# Reading a minibinder's interface with a bacterial cofactor biosynthesis domain

The target is a bacterial protein containing a dinitrogenase iron-molybdenum cofactor biosynthesis domain. The site is a largely hydrophobic helix face with neighboring strands and loops, and a 65-residue helical minibinder lies against it.

Target sequence: MKIGLLCDALGYKLMGAENAGHVKIYTIEDGALHEEEVKRIGDTGKLDVLIGKTMSESVVNSVDADIYLLSGADWVIKALEGYVMGTENMKKYRR

Starting binder: MSEELKARIRRASRAKRRTNENIIQIMIEQVEYRIRQAGGGAASREDRRMLRRLRAQLAFVRAQL

Here is the predicted structure of the unmutated complex.
Amino acid sequence: MKIGLLCDALGYKLMGAENAGHVKIYTIEDGALHEEEVKRIGDTGKLDVLIGKTMSESVVNSVDADIYLLSGADWVIKALEGYVMGTENMKKYRR
Amino acid sequence: MSEELKARIRRASRAKRRTNENIIQIMIEQVEYRIRQAGGGAASREDRRMLRRLRAQLAFVRAQL
């Protein structure tokens, strides 16, 4: 499973589509967690999940992923935990 | 650490608990980095509190593995 999170250039702060230029990517395989270097939104390849504070049609059209919105977390890694553990209220984005 | 988070960790599969362990380790590294960059003092007080909480959470998750 490959999870992308809208972020700042360093991959630390969770951002909305209006402010994000980058995506931090984590891969989960059989409990193992692997991180990739931060990529620009257009360069992510295929993702299973994309998480951001907000979305735009531009970002939605740039990825083929299940999209979730999370306004309550400021950090990429906290949002990742919230998704994995189900500890955050995330709203699925419907197209 | 909240009771809701403890309950979710206890109910989680072993694979999911391993993933959470890895996530918490990354969180700790990021908080430690922020504390070092702040040079200590009052500016790092909230991060030091968070670091203590994350270390407790890590110990709890490891006990469930």
């Amino acid at each position: 499973m490959k999870i992308g999170l809208l972020c700042d250039a360093l991959g630390y702060k969770l951002m909305g589509a209006e402010n994000a230029g980058h995506v931090k990517i984590y891969t989960i395989e059989d409990g193992a967690l692997h991180e990739e270097e931060v990529k620009r939104i257009g360069d992510t390849g295929k993702l299973d999940v994309l998480i951001g504070k907000t979305m735009s049609e531009s970002v939605v059209n740039s990825v083929d992923a299940d999209i979730y919105l999370l306004s309550g977390a400021d950090w990429v890694i906290k949002a990742l935990e919230g998704y994995v553990m189900g500890t955050e209220n995330m709203k699925k984005y419907r197209r | 650490m909240s009771e809701e988070l403890k309950a979710r960790i206890r109910r989680a599969s072993r694979a999911k608990r391993r993933t959470n362990e890895n996530i918490i380790q990354i969180m700790i590294e990021q908080v430690e980095y922020r504390i070092r960059q702040a040079g200590g003092g009052a500016a790092s007080r909230e991060d030091r509190r968070m670091l203590r909480r994350l270390r407790a959470q890590l110990a709890f998750v490891r006990a469930q593995l």

All structures and binding effects here are computed rather than measured.

The binder's second helix supplies most of the contacts, running across target Ile77, Glu81, Val84 and Met85. Each mutant is compared with the parent, meaning the best design so far, and substitutions always refer to the binder.

## Along the second helix

Q30L replaces a glutamine that rests against target Tyr12. Here's the takeaway for Q30L: predicted binding deteriorates sharply. The model cannot place the mutant reliably, so there are no new contacts to inspect. Leucine might seem a natural partner for an aromatic ring, but this edge of the site may suit a polar tip better.

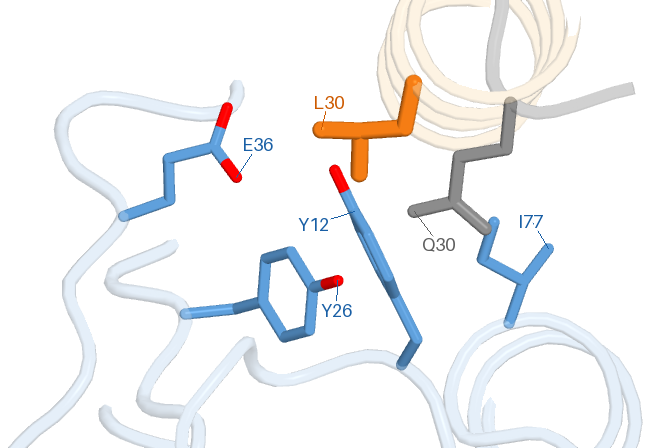
Q30L near target Tyr12 and Ile77, with the old side chain in gray, the new one in orange and target residues in blue. The close-ups each come from a single predicted structure, whose polar contacts are dashed; the text goes by what most predictions agree on, which may be fewer bonds.

I9V+T19V changes a first-helix isoleucine that grazes target Met85 and a threonine that sits against target Ile28 and Val84 while hydrogen-bonding to the Gly31 backbone. My guess, from the prediction, is that I9V+T19V strengthens binding. Val9 still only grazes Met85, while Val19 nestles against Ile28, Gly31 and Val84. The Gly31 hydrogen bonds disappear, as does one from binder Asn20 to target Glu81. Swapping a hydroxyl for a methyl plausibly suits this greasy spot, though neither substitution is tested alone. This mutant becomes the parent.

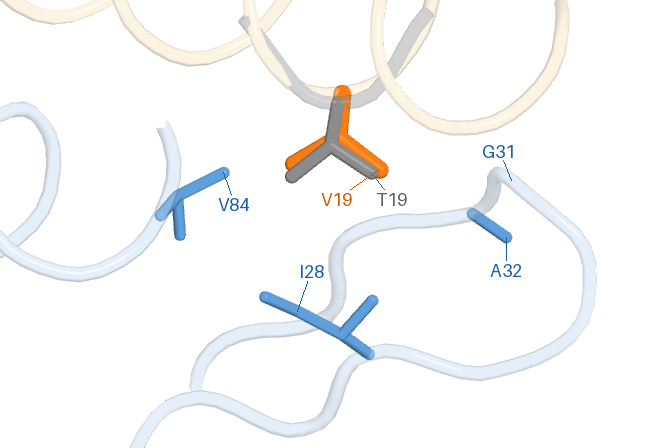
T19V among target Ile28, Gly31, Ala32 and Val84.

N20K+Q30Y alters Asn20, which lies on target Met85, and Gln30, now touching target Tyr12 and Ile77. For binding to the target, the pair is predicted to be strongly detrimental. Lys20 stays on Met85, and Tyr30 meets Tyr12 and Trp75 but leaves Ile77. Some packing is gained elsewhere, yet binder Leu5 and Arg8 lose contacts around target Met85. The bulky ring may shift the binder, but the lysine could also be responsible.

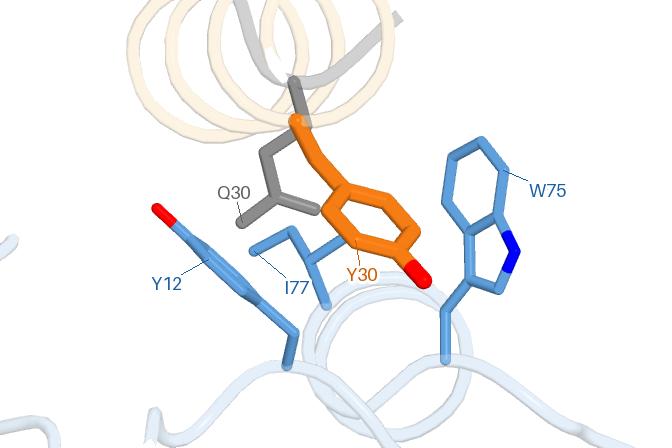
Q30Y beside target Tyr12, Trp75 and Ile77.

I23F changes the isoleucine seated among target Ile77, Leu80, Glu81 and Val84. The computed verdict on I23F is greatly reduced binding. No dependable pose emerges. Phenylalanine is hydrophobic too, so the likely trouble is fitting a large, flat ring where a compact branched side chain sits.

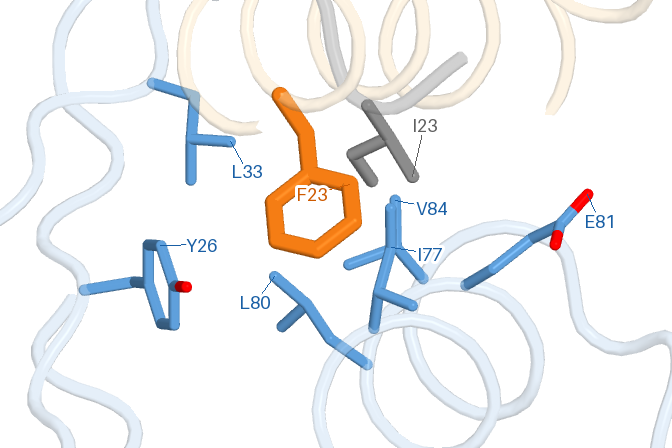
I23F with target Ile77, Leu80, Glu81 and Val84.

## The surface around target Met85 and the binder's flanks

R8K+K16R exchanges basic residues. Arg8 hydrogen-bonds to the backbone of target Met85 and Gly86 and lies along them and Thr87, while Lys16 leans on Met85. If R8K+K16R is made, the model says binding is likely to be much poorer. The mutant's placement is uncertain. Net charge is unchanged, which points to geometry: lysine may not reproduce arginine's spread of hydrogen-bond donors, or arginine may fit badly at 16.

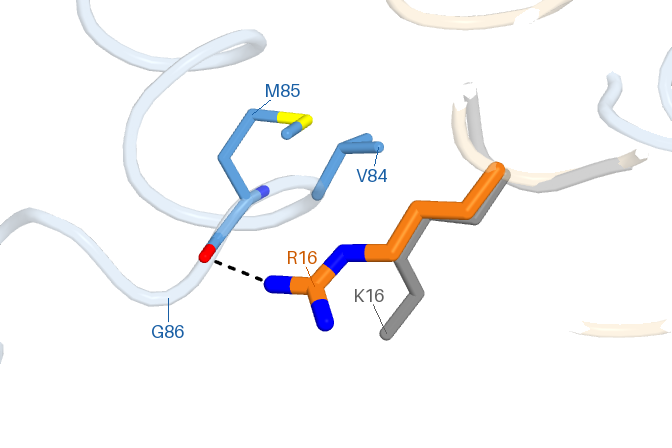
K16R near target Val84, Met85 and Gly86.

V9W+A15T enlarges two marginal residues, Val9 at the fringe of target Met85 and Ala15 just reaching target Asp30 and Gly31. This mutant is predicted to be a looser binder than the parent. Trp9 now packs on Met85, Thr15 meets Gly31, and the Asn20 hydrogen bond returns. However, binder Leu5, Arg8 and Lys16 all stop packing on Met85, so the tryptophan may simply displace its neighbors.

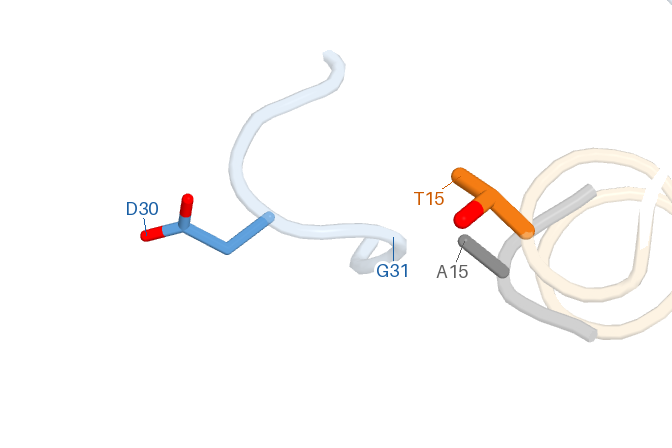
A15T next to target Asp30 and Gly31.

A38S changes a second-helix alanine that has no lasting contact with the target. Here's the takeaway for A38S: predicted binding holds about steady. Serine makes no lasting contact either, as you might expect of a small change outside the interface. The substitution is not carried forward.

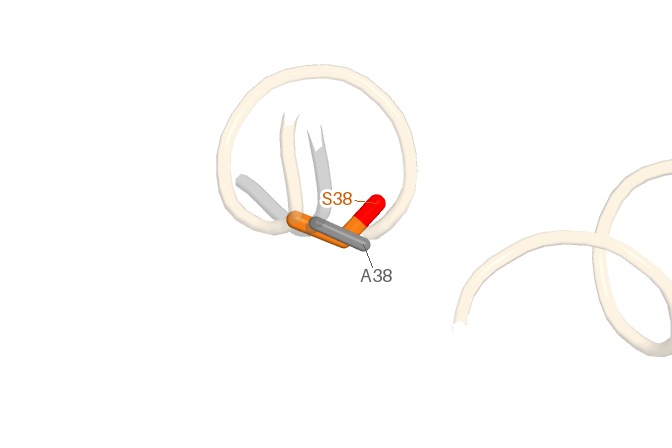
A38S, with no target residue close enough to be drawn.

N20R+I24T replaces Asn20, on target Met85, and Ile24, which only skims target Glu81. Going by the model, my guess is that N20R+I24T weakens binding. Arg20 forms a salt bridge with Glu81 and keeps Met85, while Thr24 remains peripheral. Binder Leu5 and Arg8 again lose packing around Met85. The salt bridge may not repay that loss, or threonine may support the helix less well.

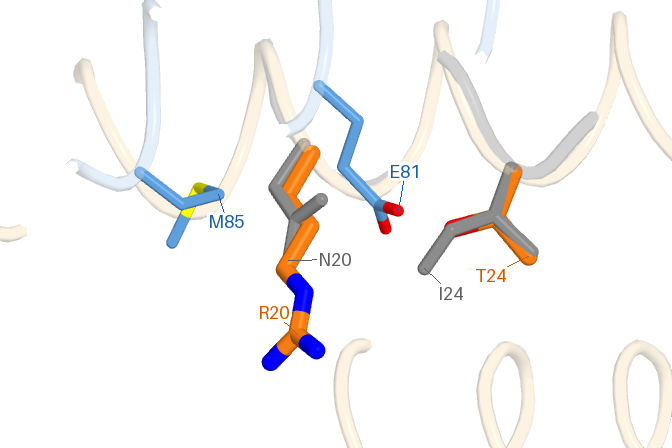
N20R+I24T beside target Glu81 and Met85.

## The target's helix face and adjoining strands

I23V trims one carbon from the side chain lodged among target Ile77, Leu80, Glu81 and Val84. For modelled binding, I23V is highly detrimental. The prediction settles on no trustworthy complex. Valine probably leaves the hollow underfilled, and together with the phenylalanine result, this suggests a narrow tolerance for size and shape.

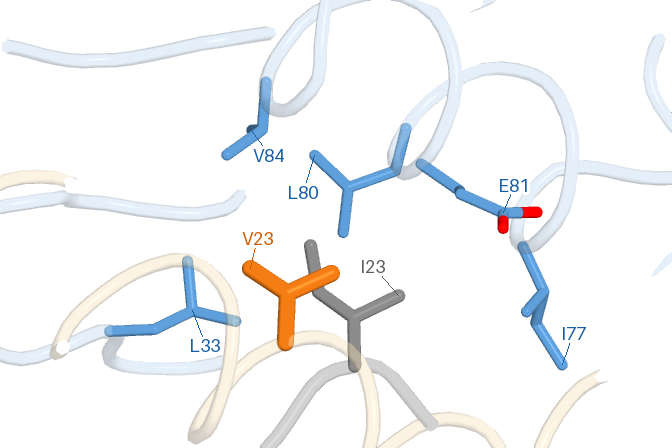
I23V with target Leu33, Ile77, Leu80, Glu81 and Val84.

R8Y+I23K changes both the arginine bonded to the target's Met85 and Gly86 backbone and that same enclosed isoleucine. The verdict on R8Y+I23K is a steep fall in predicted binding. Once more the pose is unreliable. Lysine would bring a charge into mostly nonpolar surroundings, despite nearby Glu81, and tyrosine lacks arginine's array of donors. Either could be enough.

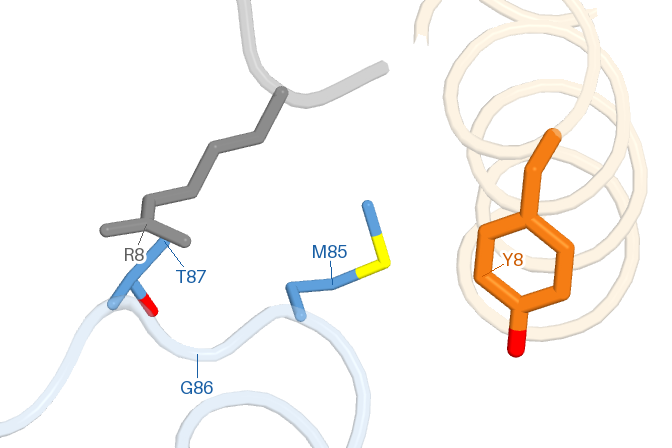
R8Y near target Met85, Gly86 and Thr87, with the mutant overlaid on the parent's pose.

A15N+I26M replaces Ala15, at the edge of target Asp30 and Gly31, and Ile26, which rests on target Ile77. If both are made, computed binding is likely to be poorer. Asn15 settles against Asp30 and Gly31, and Met26 reaches target Tyr26 as well as Ile77. Binder Met27, Val31 and Met50 pick up target Trp75, while Gln30 leaves Ile77. The added contacts do not explain the decline, though methionine's flexibility or asparagine's weak helix preference might.

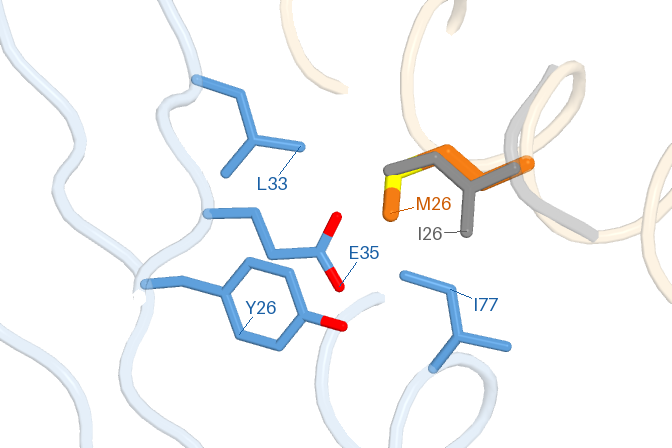
I26M among target Tyr26, Leu33, Glu35 and Ile77.

V19Y swaps the valine tucked against target Ile28, Gly31 and Val84 for an aromatic residue. The resulting mutant is predicted to be a far looser binder than the parent. It has no convincing docked position. Threonine and valine both fit here and are similar in size, so tyrosine is probably too large.

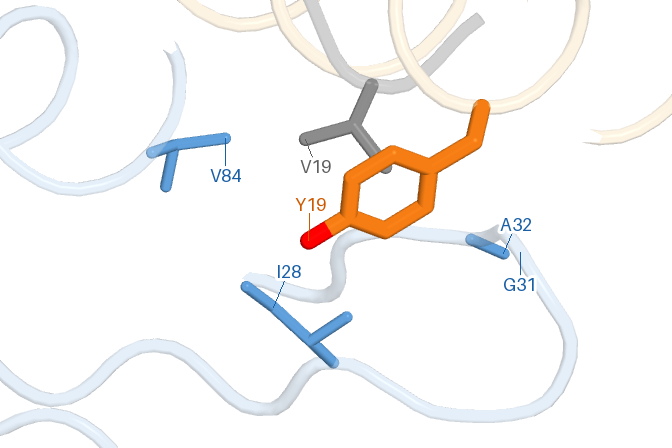
V19Y with target Ile28, Gly31, Ala32 and Val84.

I26L replaces the isoleucine on target Ile77 with its isomer. Here's the takeaway for I26L: modelled binding deteriorates. Leu26 still touches Ile77, binder Asn20 regains its bond to target Glu81, and binder Met27 and Val31 gain target Trp75. The contacts offer no clear explanation, but isoleucine's branching close to the backbone may fit this surface better.

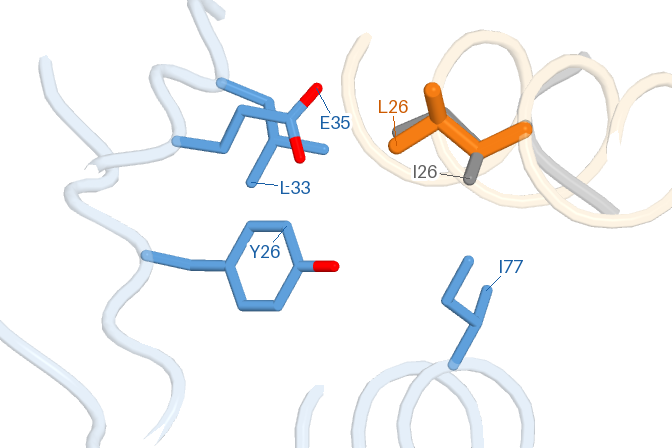
I26L near target Tyr26, Leu33, Glu35 and Ile77.

## The rims at target Leu33 and Glu81

N22Q lengthens an asparagine that lies against target Leu33. My guess, on the computed evidence, is that N22Q strengthens binding. Gln22 keeps that packing and adds hydrogen bonds to the backbone of target Gly31 and Leu33. The extra methylene apparently brings the amide within reach. The Asn20 bond and Trp75 contacts seen with I26L also appear, but since they accompany a decline there, the new backbone bonds are the likelier cause. This mutant is the new parent.

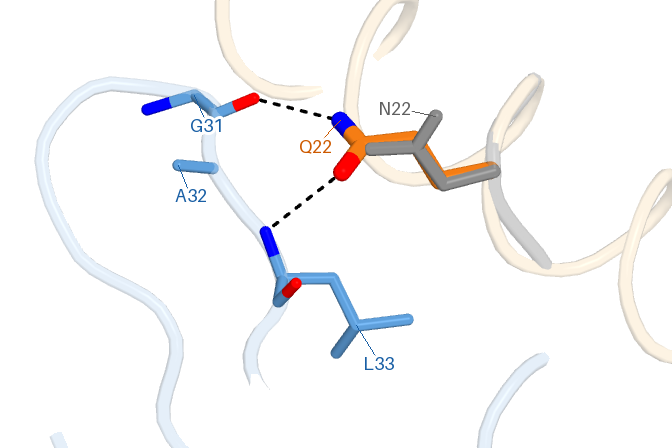
N22Q alongside target Gly31, Ala32 and Leu33.

Q22V+Q30I makes two glutamines hydrophobic: Gln22, bonded to the target's Gly31 and Leu33 backbone, and Gln30, on target Tyr12. For binding to the target, the combination is predicted to be severely detrimental. The binder adopts a different pose, with Val22 against target Ile28, Gly31, Ala32 and Leu33, and Ile30 on Ile77 instead of Tyr12. Side chains unable to hydrogen-bond may no longer hold the helix in register, though the two effects cannot be separated.

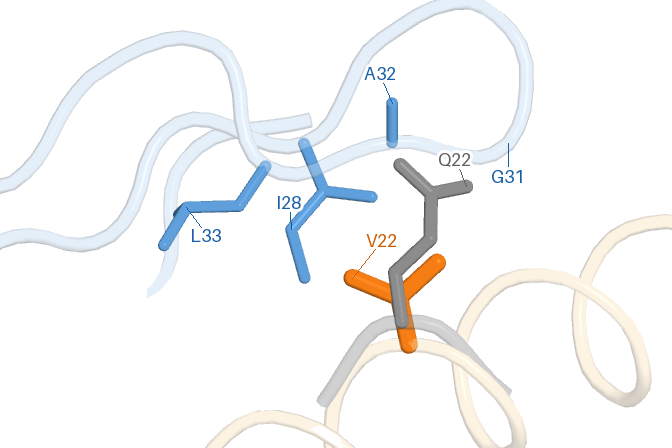
Q22V near target Ile28, Gly31, Ala32 and Leu33, with the parent overlaid on the mutant's pose.

N20H replaces the asparagine that now hydrogen-bonds to target Glu81 and touches Met85. The predicted verdict on N20H is improved binding. His20 preserves both interactions and also packs against Glu81, although binder Gln57 loses its own bond to that glutamate. A compact polar ring seems to offer more surface while still donating a hydrogen bond. The substitution is kept in the parent.

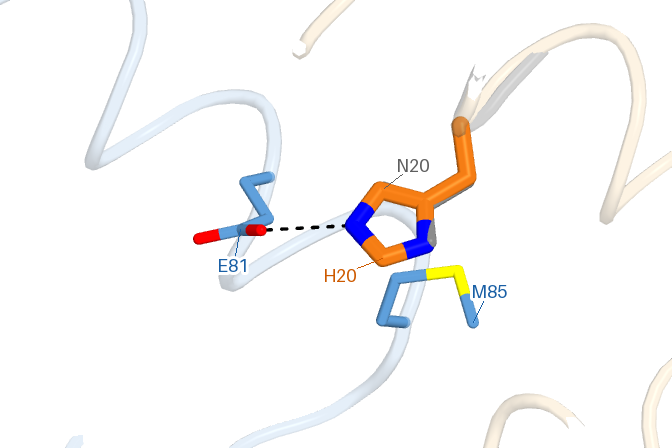
N20H beside target Glu81 and Met85.

K16A+I26Y shortens the lysine leaning on target Met85 and enlarges the isoleucine on target Ile77. If K16A+I26Y is made, modelled binding is likely to be far poorer. Ala16 hardly reaches Met85. The binder's new tyrosine spreads across target Tyr26, Leu33 and Ile77, and binder Arg34 touches target Trp75. Lost cover over Met85, an awkward ring at 26, or both could be responsible.

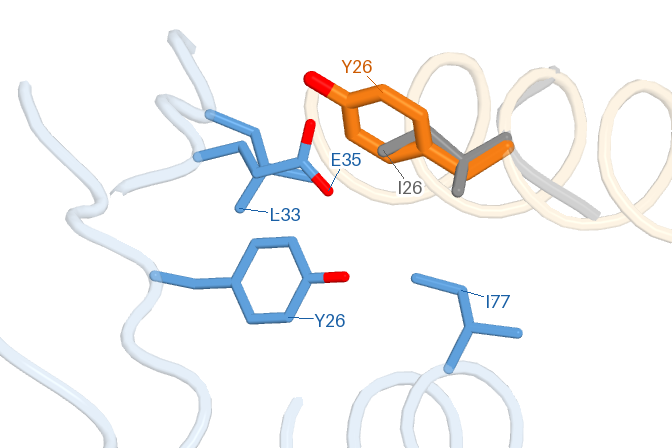
I26Y among target Tyr26, Leu33, Glu35 and Ile77.

## The complete interface

The best design carries I9V+T19V+N20H+N22Q. It is predicted to bind far better than the starting binder, and its interface is modelled with confidence.

Final binder: MSEELKARVRRASRAKRRVHEQIIQIMIEQVEYRIRQAGGGAASREDRRMLRRLRAQLAFVRAQL

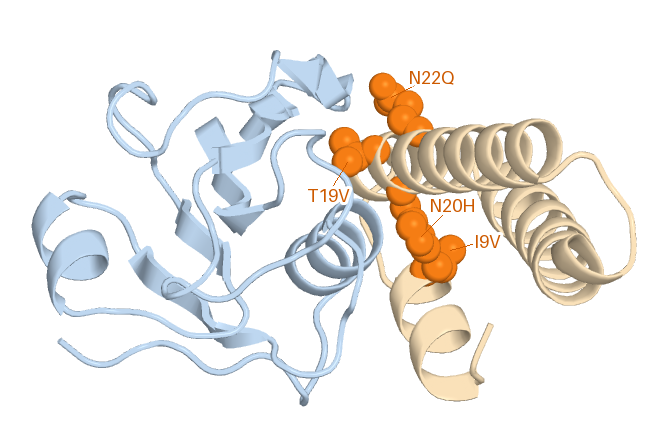
The whole final complex, with the target pale blue, the binder pale orange and side chains that differ from the start as orange spheres.

The predictions favor a closely fitted aliphatic center: binder Ile23 among target Ile77, Leu80, Glu81 and Val84, Val19 against Ile28, Gly31 and Val84, and Ile26 on Ile77. Binder Met27, never varied, extends this patch toward target Trp75 and Lys78.

Around that center, they favor polar side chains with the right reach: Gln22 for the target's Gly31 and Leu33 backbone, His20 for Glu81 and Met85, and Gln30 beside Tyr12. Binder Arg8 and Lys16 near target Met85 look worth keeping, though they are only ever changed in pairs of substitutions.

The predictions argue against aromatic rings at 19 and 23, a smaller residue at 23, and leucine at 26 or 30. With less certainty, they also disfavor long basic residues at 20 and extra bulk at 9 and 15. On this target, fit and well-placed hydrogen bonds appear to matter more than simply adding contacts.